Engineer: The site on our target, the Bacillaceae UPF0738 protein AS29_015470, mixes hydrophobic strand residues with acidic side chains. How does an 87-residue minibinder cover the former while satisfying the latter?

The target sequence: MNNKIEVLEASVKEEKLVLTGNSYNGEASELEAKGQILADSDNLAFVYILENPEHFTYLSIPAAHWPEVEKARTASLTVWARINEHEIELEQFFEELDELVQNIAGNANYGEEMEGKVSEVFAT

The starting binder: MSEIEKLIKKYKKNADDVSDEELEKLKDFLKKEGVKNVSFSFIKGYGKVNYLYLAQVKNKEAQELVLAIDKLSRKNDKKIKEALKKQ

Backbone model:
Amino acid sequence: MNNKIEVLEASVKEEKLVLTGNSYNGEASELEAKGQILADSDNLAFVYILENPEHFTYLSIPAAHWPEVEKARTASLTVWARINEHEIELEQFFEELDELVQNIAGNANYGEEMEGKVSEVFAT
Amino acid sequence: MSEIEKLIKKYKKNADDVSDEELEKLKDFLKKEGVKNVSFSFIKGYGKVNYLYLAQVKNKEAQELVLAIDKLSRKNDKKIKEALKKQ
């Protein structure tokens, strides 16, 4: 799983949700937000898509951080990634998350554990 | 810009403008790049796209197409849910 950044901490600072990632071996200032989230049922995570000119980079947000994400969602905060001390606004984050959560609800194709955890944490 | 790149951009702009012949080319491209279970219904956005599919594909154009299929799939799912609410 090359080009994957794992979120280690989710916290609210100055009316922003900041998702702090582990080390990234590339130049974080080249990363741009693509505005798209995928489900990762195998790891119980949401993956936000970042890109630079050559590659996609995947910001993985494990279920352990979803409660803080939900708090930020209900408060309509902006969402930011902090990667190698560079901050990137994750545009379209809640628009994408809302659509995905609705699609997962009652959908066994995402896996029973993923469906259950999403329904437990997110107000749908 | 290659023919595949042009077709991917056309698909992203409006998949309804992409002919069945062009969709077959995109499907063959994904198969060539190692995407499993690529059916005609998948390329039309009626399949689930999970991170695992994206993570196993190395070609960036193929990854772009997978992401575009995901967006279409969500649009299609929304239409189906809205149709069911009317019943």

Analyst: It begins with a loop and its fourth helix against that surface. All structures and outcomes here are computed, with no experimental confirmation.

Engineer: After editing the binder's Asn50 to Phe, Lys60 to Leu and Gln63 to Thr, does it bind more or less avidly?

Analyst: Far less avidly, the prediction suggests. Loop residue 50 loses its hydrogen bond to target Ser41. On helix 4, Thr63 preserves glutamine's contacts, but leucine cannot replace Lys60's salt bridge to target Glu51 or its hydrogen bonds to the Asn52 and Pro53 backbone. The pose also shifts.

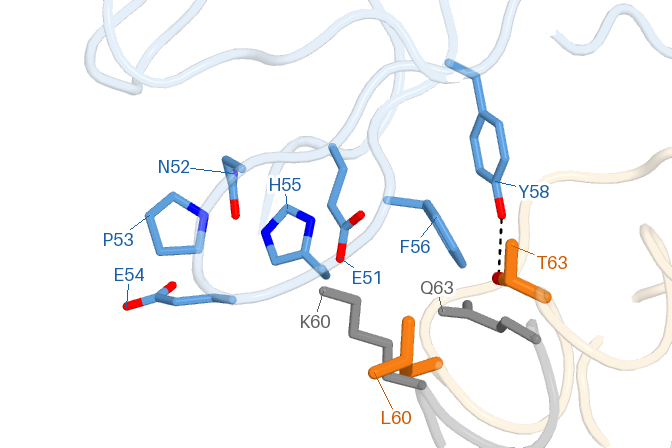
Lys60 to Leu and Gln63 to Thr near target Glu51 and Phe56, with old side chains gray, new ones orange and target residues blue. The close-ups each come from a single predicted structure, whose polar contacts are dashed; the text goes by what most predictions agree on, which may be fewer bonds.

Engineer: Does Tyr51 to Ala, Leu52 to Met and Arg74 to Tyr gain or lose affinity?

Analyst: It loses predicted affinity. In the loop, Ala51 lacks tyrosine's reach to target Val47 and Tyr58, and Met52 finds no steady partner. On helix 4, Tyr74 trades salt bridges with target Glu96 and Glu99 for packing on Asn103.

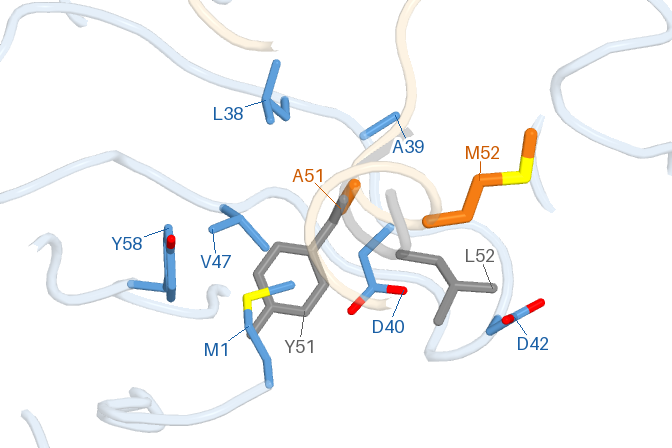
Tyr51 to Ala and Leu52 to Met near target Asp42, Val47 and Tyr58.

Engineer: Does Lys48 to Glu, Leu52 to Phe and Leu67 to Arg destabilize the association?

Analyst: Yes, greatly, as modelled. Loop residue Glu48 adds a hydrogen bond to target Ser41, and Phe52 has no lasting contact. Helix residue Arg67 loses leucine's contact with target Leu38 and brings positive charge near Lys34, probably a poor match.

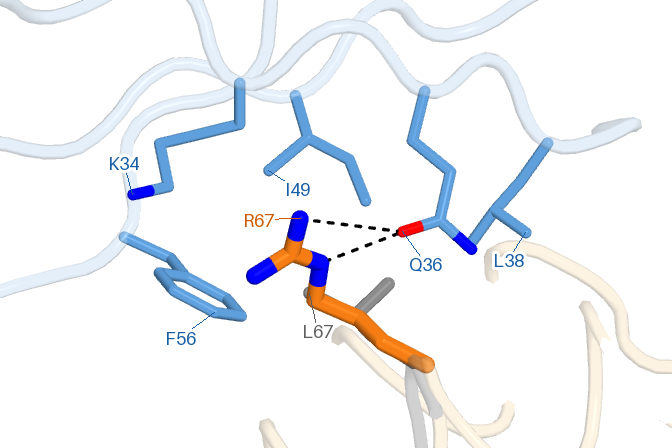
Leu67 to Arg among target Lys34, Leu38, Ile49 and Phe56.

Engineer: Gain, loss or no change from Gln63 to Leu, Glu64 to Phe and Arg74 to Gln?

Analyst: A large predicted loss. These helix positions originally reach target Phe56, Tyr58, Glu96 and Glu99. The candidate has no reliable placement, so its contacts cannot explain the result.

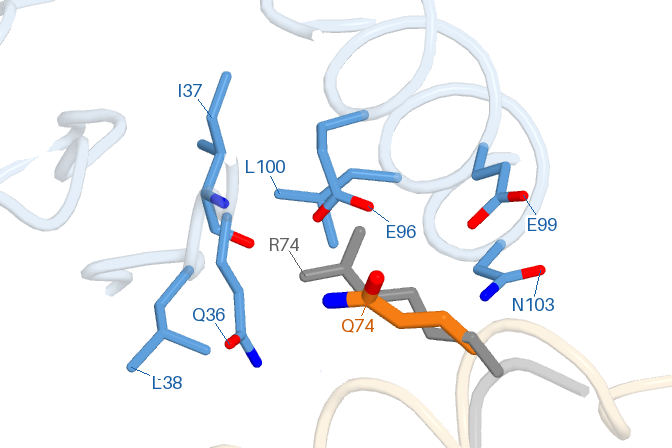
Arg74 to Gln, overlaid on the earlier pose near target Glu96 and Glu99.

Engineer: If built, would Asn50 to Tyr, Ala68 to Glu and Asp77 to Asn beat the best design so far?

Analyst: Probably not; it is expected to fall far short. Helix residues 68 and 77 originally make little or no contact, while Asn50 bonds to target Ser41. The new pose is too uncertain to interpret.

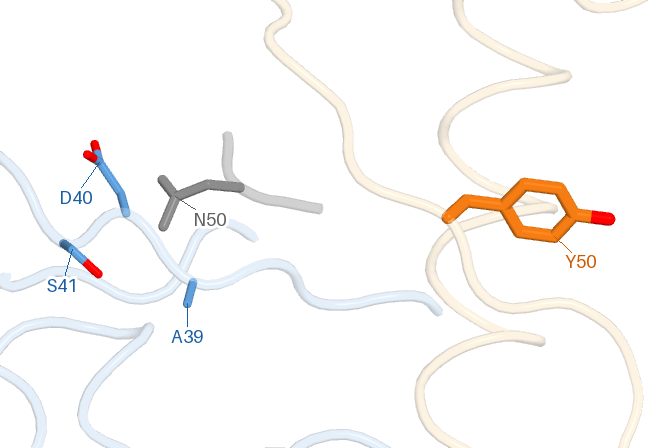
Asn50 to Tyr, overlaid on the earlier pose near target Ser41.

Engineer: Should I prioritize Leu52 to Met, Leu54 to Asn and Glu64 to Gln?

Analyst: No, predicted binding falls sharply. Gln64 removes a negative charge near target Glu51, but polar Asn54 abandons leucine's packing on target Leu38 and Tyr58. Met52 is unengaged, and the loop loses hydrogen bonds to target Ala39 and Ser41, suggesting that it loosens.

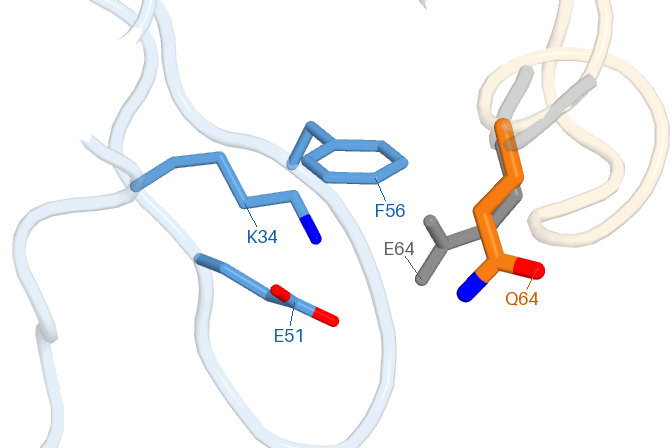
Glu64 to Gln near target Glu51 and Phe56.

Engineer: With Leu54 to Phe, Lys71 to Arg and Arg74 to Leu, is binding more or less avid?

Analyst: Less avid, by prediction. Phe54 adds contact with target Phe56, and helix residue Arg71 keeps the salt bridge to target Glu96. Leu74 rests on target Leu100 and Asn103, which may not repay arginine's lost salt bridges and hydrogen bond to the Ile37 backbone.

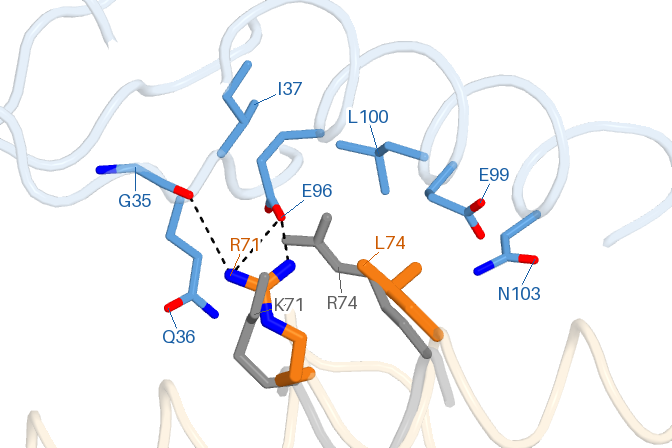
Arg74 to Leu and Lys71 to Arg near target Glu96, Glu99 and Leu100.

Engineer: What happens to affinity with Leu52 to Val, Leu54 to Trp and Glu64 to Asn?

Analyst: Computed affinity drops. Val52, like leucine, only grazes target Asp42, and Asn64 stays against target Phe56. Trp54 keeps target Leu38 but loses Tyr58, so its ring may be too bulky. Binder Asn50 also lets go of target Ser41.

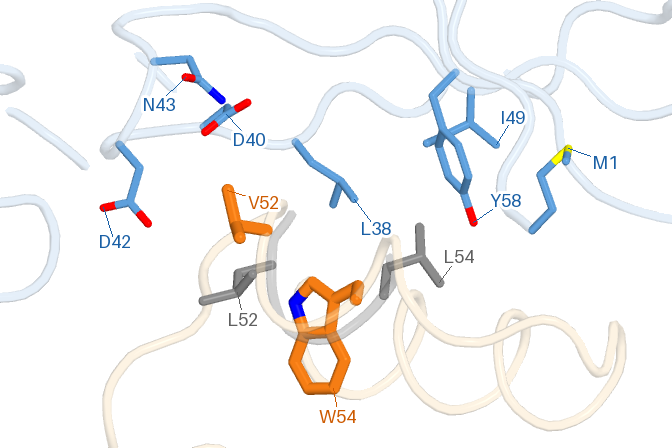
Leu54 to Trp and Leu52 to Val near target Leu38, Asp42 and Tyr58.

Engineer: Is the complex less stable with Asn50 to Tyr, Tyr51 to His and Ile69 to Phe?

Analyst: Yes, much less in the prediction. The pose shifts, with residues 50 and 51 leaving target Ala39 and Ser41 for the area of Asn109 and Tyr110. That removes backbone pairing between binder loop and target strand. Helix position 69 stays uninvolved.

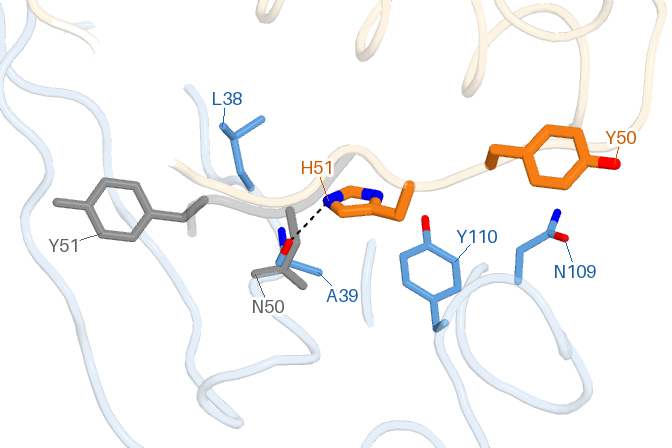
Tyr51 to His and Asn50 to Tyr near target Asn109 and Tyr110, with the old binder overlaid on the new pose.

Engineer: Ala55 to Asn, Leu67 to Val and Arg74 to Phe: gain, loss or no change?

Analyst: A steep computed loss. Loop residue Asn55 merely brushes the target. The shorter Val67 retains target Ile49 and Phe56 but misses Lys34, Gln36 and Leu38. Phe74 lies against target Glu99, Leu100 and Asn103 with no charge to offer.

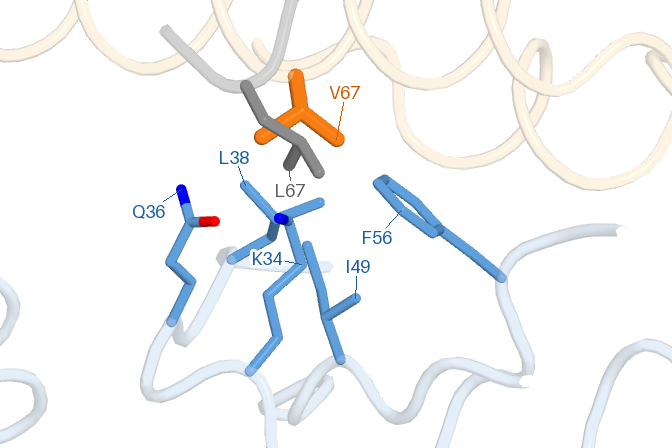
Leu67 to Val near target Gln36, Leu38, Ile49 and Phe56.

Engineer: Would Asn50 to Lys, Leu54 to Phe and Gln63 to Trp outperform the best design so far?

Analyst: Probably not; it is predicted to trail badly. Lys50 forfeits the bond to target Ser41, Phe54 loses target Tyr58, and Trp63 packs against Tyr58 in place of glutamine's hydrogen bond. These neighboring rings may compete for space.

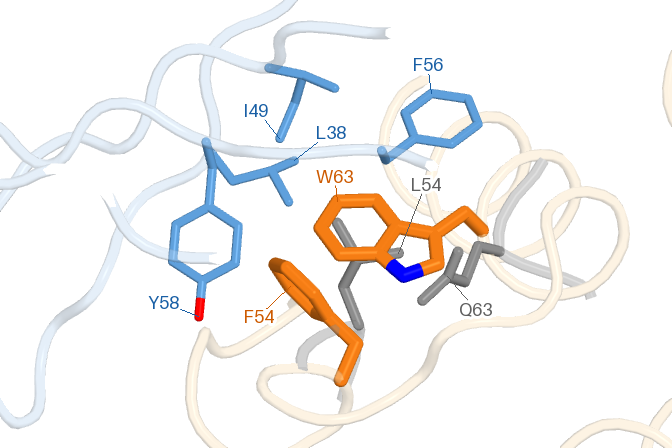
Gln63 to Trp and Leu54 to Phe near target Leu38, Phe56 and Tyr58.

Engineer: Does Val49 to Ile, Asn50 to Pro and Asp77 to Asn deserve priority?

Analyst: No particular reason; predicted binding is about unchanged. Loop position 49 remains unengaged, and the loop's bonds to target Ser41 and Ala39 disappear. New hydrogen bonds, including Asn77's to the target Asn103 backbone, may compensate. We keep the starting design.

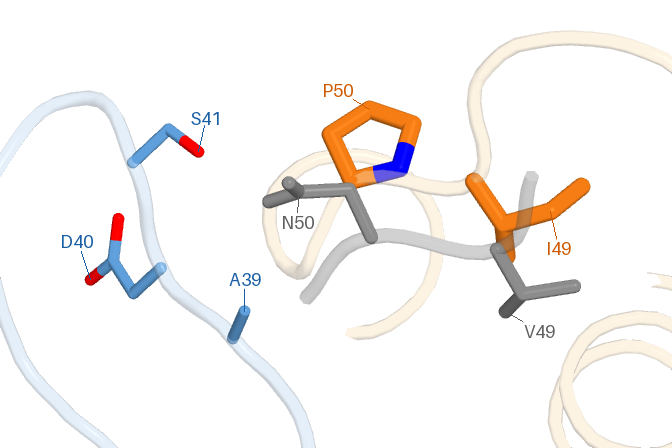
Asn50 to Pro and Val49 to Ile near target Ala39 and Ser41.

Engineer: After Lys12 to Leu, Lys60 to Arg and Gln63 to Val, does it bind more or less avidly?

Analyst: More avidly, the prediction indicates. Position 12, on helix 1, makes no steady contact either way. Arg60 preserves the salt bridge to target Glu51 and the backbone hydrogen bonds. Val63 gives up bonding to target Tyr58 but offers Phe56 a compact hydrophobic partner, which may help, though no edit is isolated. This becomes the best design so far.

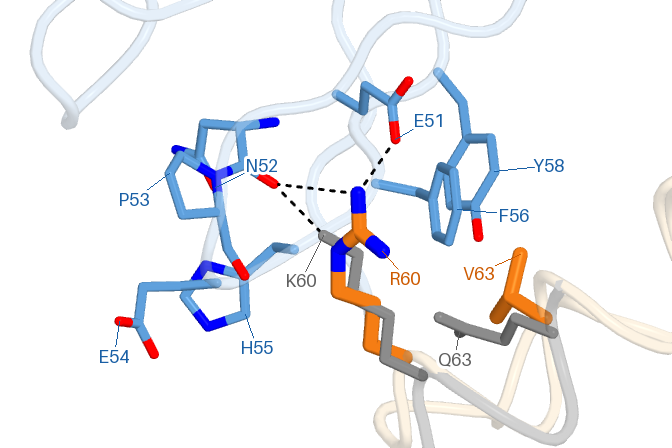
Lys60 to Arg and Gln63 to Val near target Glu51, Phe56 and Tyr58.

Engineer: On that design, does Lys48 to Asn, Leu54 to Met and Arg60 to Lys gain or lose affinity?

Analyst: It gains predicted affinity. Asn48 stays on target Tyr110 and adds a hydrogen bond to Asn107. Flexible Met54 reaches target Leu38 as well as Tyr58, restoring a contact leucine loses in the previous design. Lys60 recovers packing on target His55. Any of these may contribute, and all carry forward.

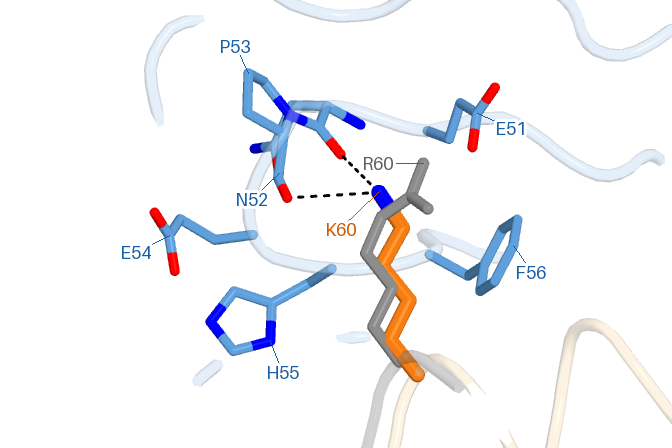
Arg60 to Lys near target Glu51 and His55.

Engineer: Does Asn48 to Asp, Tyr51 to Phe and Arg74 to Ala weaken the association?

Analyst: Yes, severely, as computed. The pose moves, Asp48 loses the bond to target Asn107, and Phe51 no longer pairs with the target Ala39 backbone. Ala74 is too short and inert to reproduce arginine's bonds to target Ile37 and Glu96.

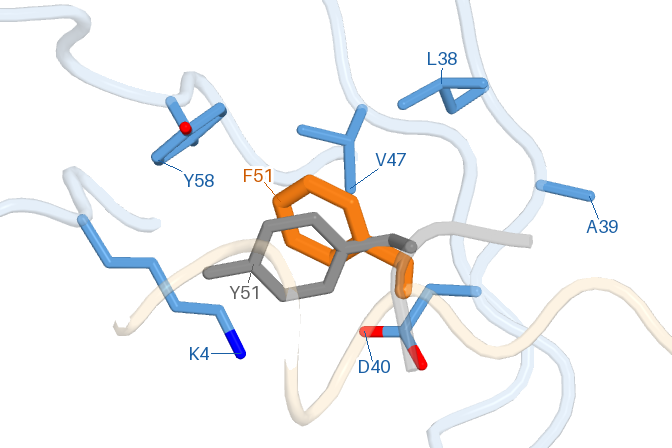
Tyr51 to Phe near target Ala39, Val47 and Tyr58.

Engineer: Gain, loss or no change from Glu64 to Arg, Lys71 to Phe and Lys81 to Arg?

Analyst: A large predicted loss, even though Arg64 turns likely repulsion from target Glu51 into a salt bridge. Further along helix 4, Phe71 largely leaves target Gln36, and Arg81 loses lysine's bond to the target Gln102 backbone. Those and other losses may outweigh the new charge pair.

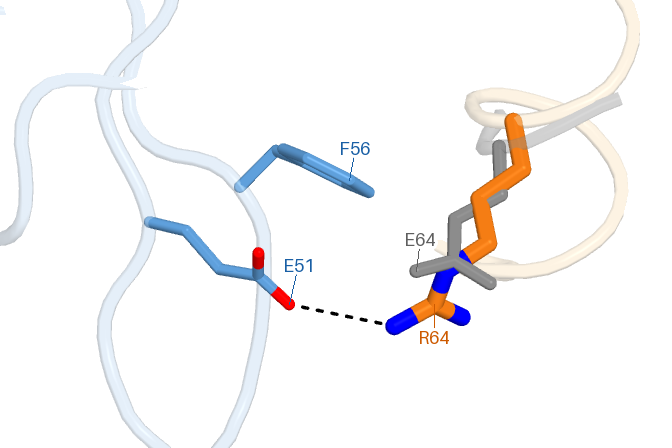
Glu64 to Arg near target Glu51 and Phe56.

Engineer: Would Tyr51 to Trp, Lys60 to Tyr and Arg74 to Lys beat the best design so far?

Analyst: Probably not; predicted binding falls far short. The original residues engage target Ala39, Glu51 and Glu96, respectively. With no dependable pose, the fault cannot be traced to one edit.

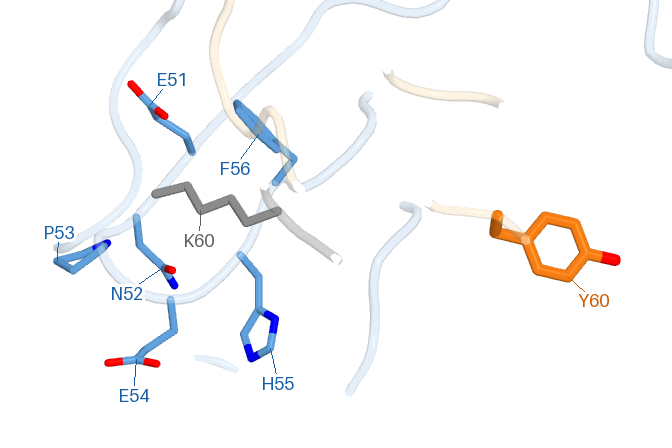
Lys60 to Tyr, overlaid on the earlier pose near target Glu51 and Phe56.

Engineer: Which design comes out best, and what does this target want?

Analyst: The one with Leu12, Asn48, Met54 and Val63, and lysine restored at 60. It has a confidently modelled interface and is predicted to bind far better than the start.

Its sequence: MSEIEKLIKKYLKNADDVSDEELEKLKDFLKKEGVKNVSFSFIKGYGNVNYLYMAQVKNKEAVELVLAIDKLSRKNDKKIKEALKKQ

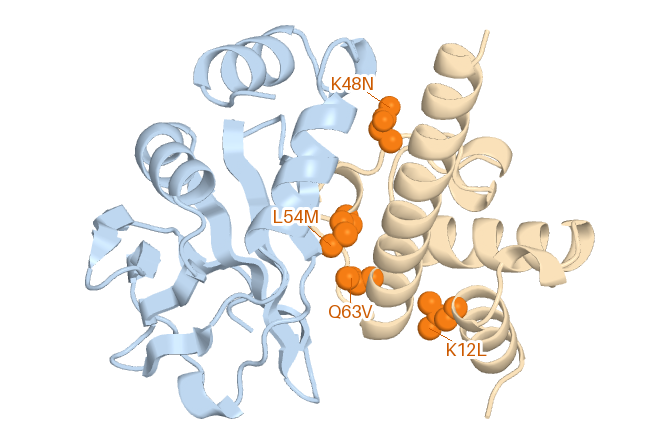
The final complex, with the target pale blue, the binder pale orange and side chains differing from the start as orange spheres.

Analyst: The predictions favor positive charges flanking a hydrophobic center: binder Lys60 or arginine at target Glu51, and binder Arg74 at target Ile37 and Glu96. Between them, they favor Leu67 against target Leu38, Ile49 and Phe56, with compact Val63 beside Phe56. In the binder loop, they favor Tyr51 along the target strand, flexible Met54 over target Leu38 and Tyr58, and hydrogen-bonding asparagines at 48 and 50, though proline at 50 is tolerated in one combination.

They argue against removing the charge at binder positions 60 or 74, shortening or charging 67, replacing Tyr51, or putting large rings at 50 or 54. Since the edits come in groups, each of these preferences remains an inference.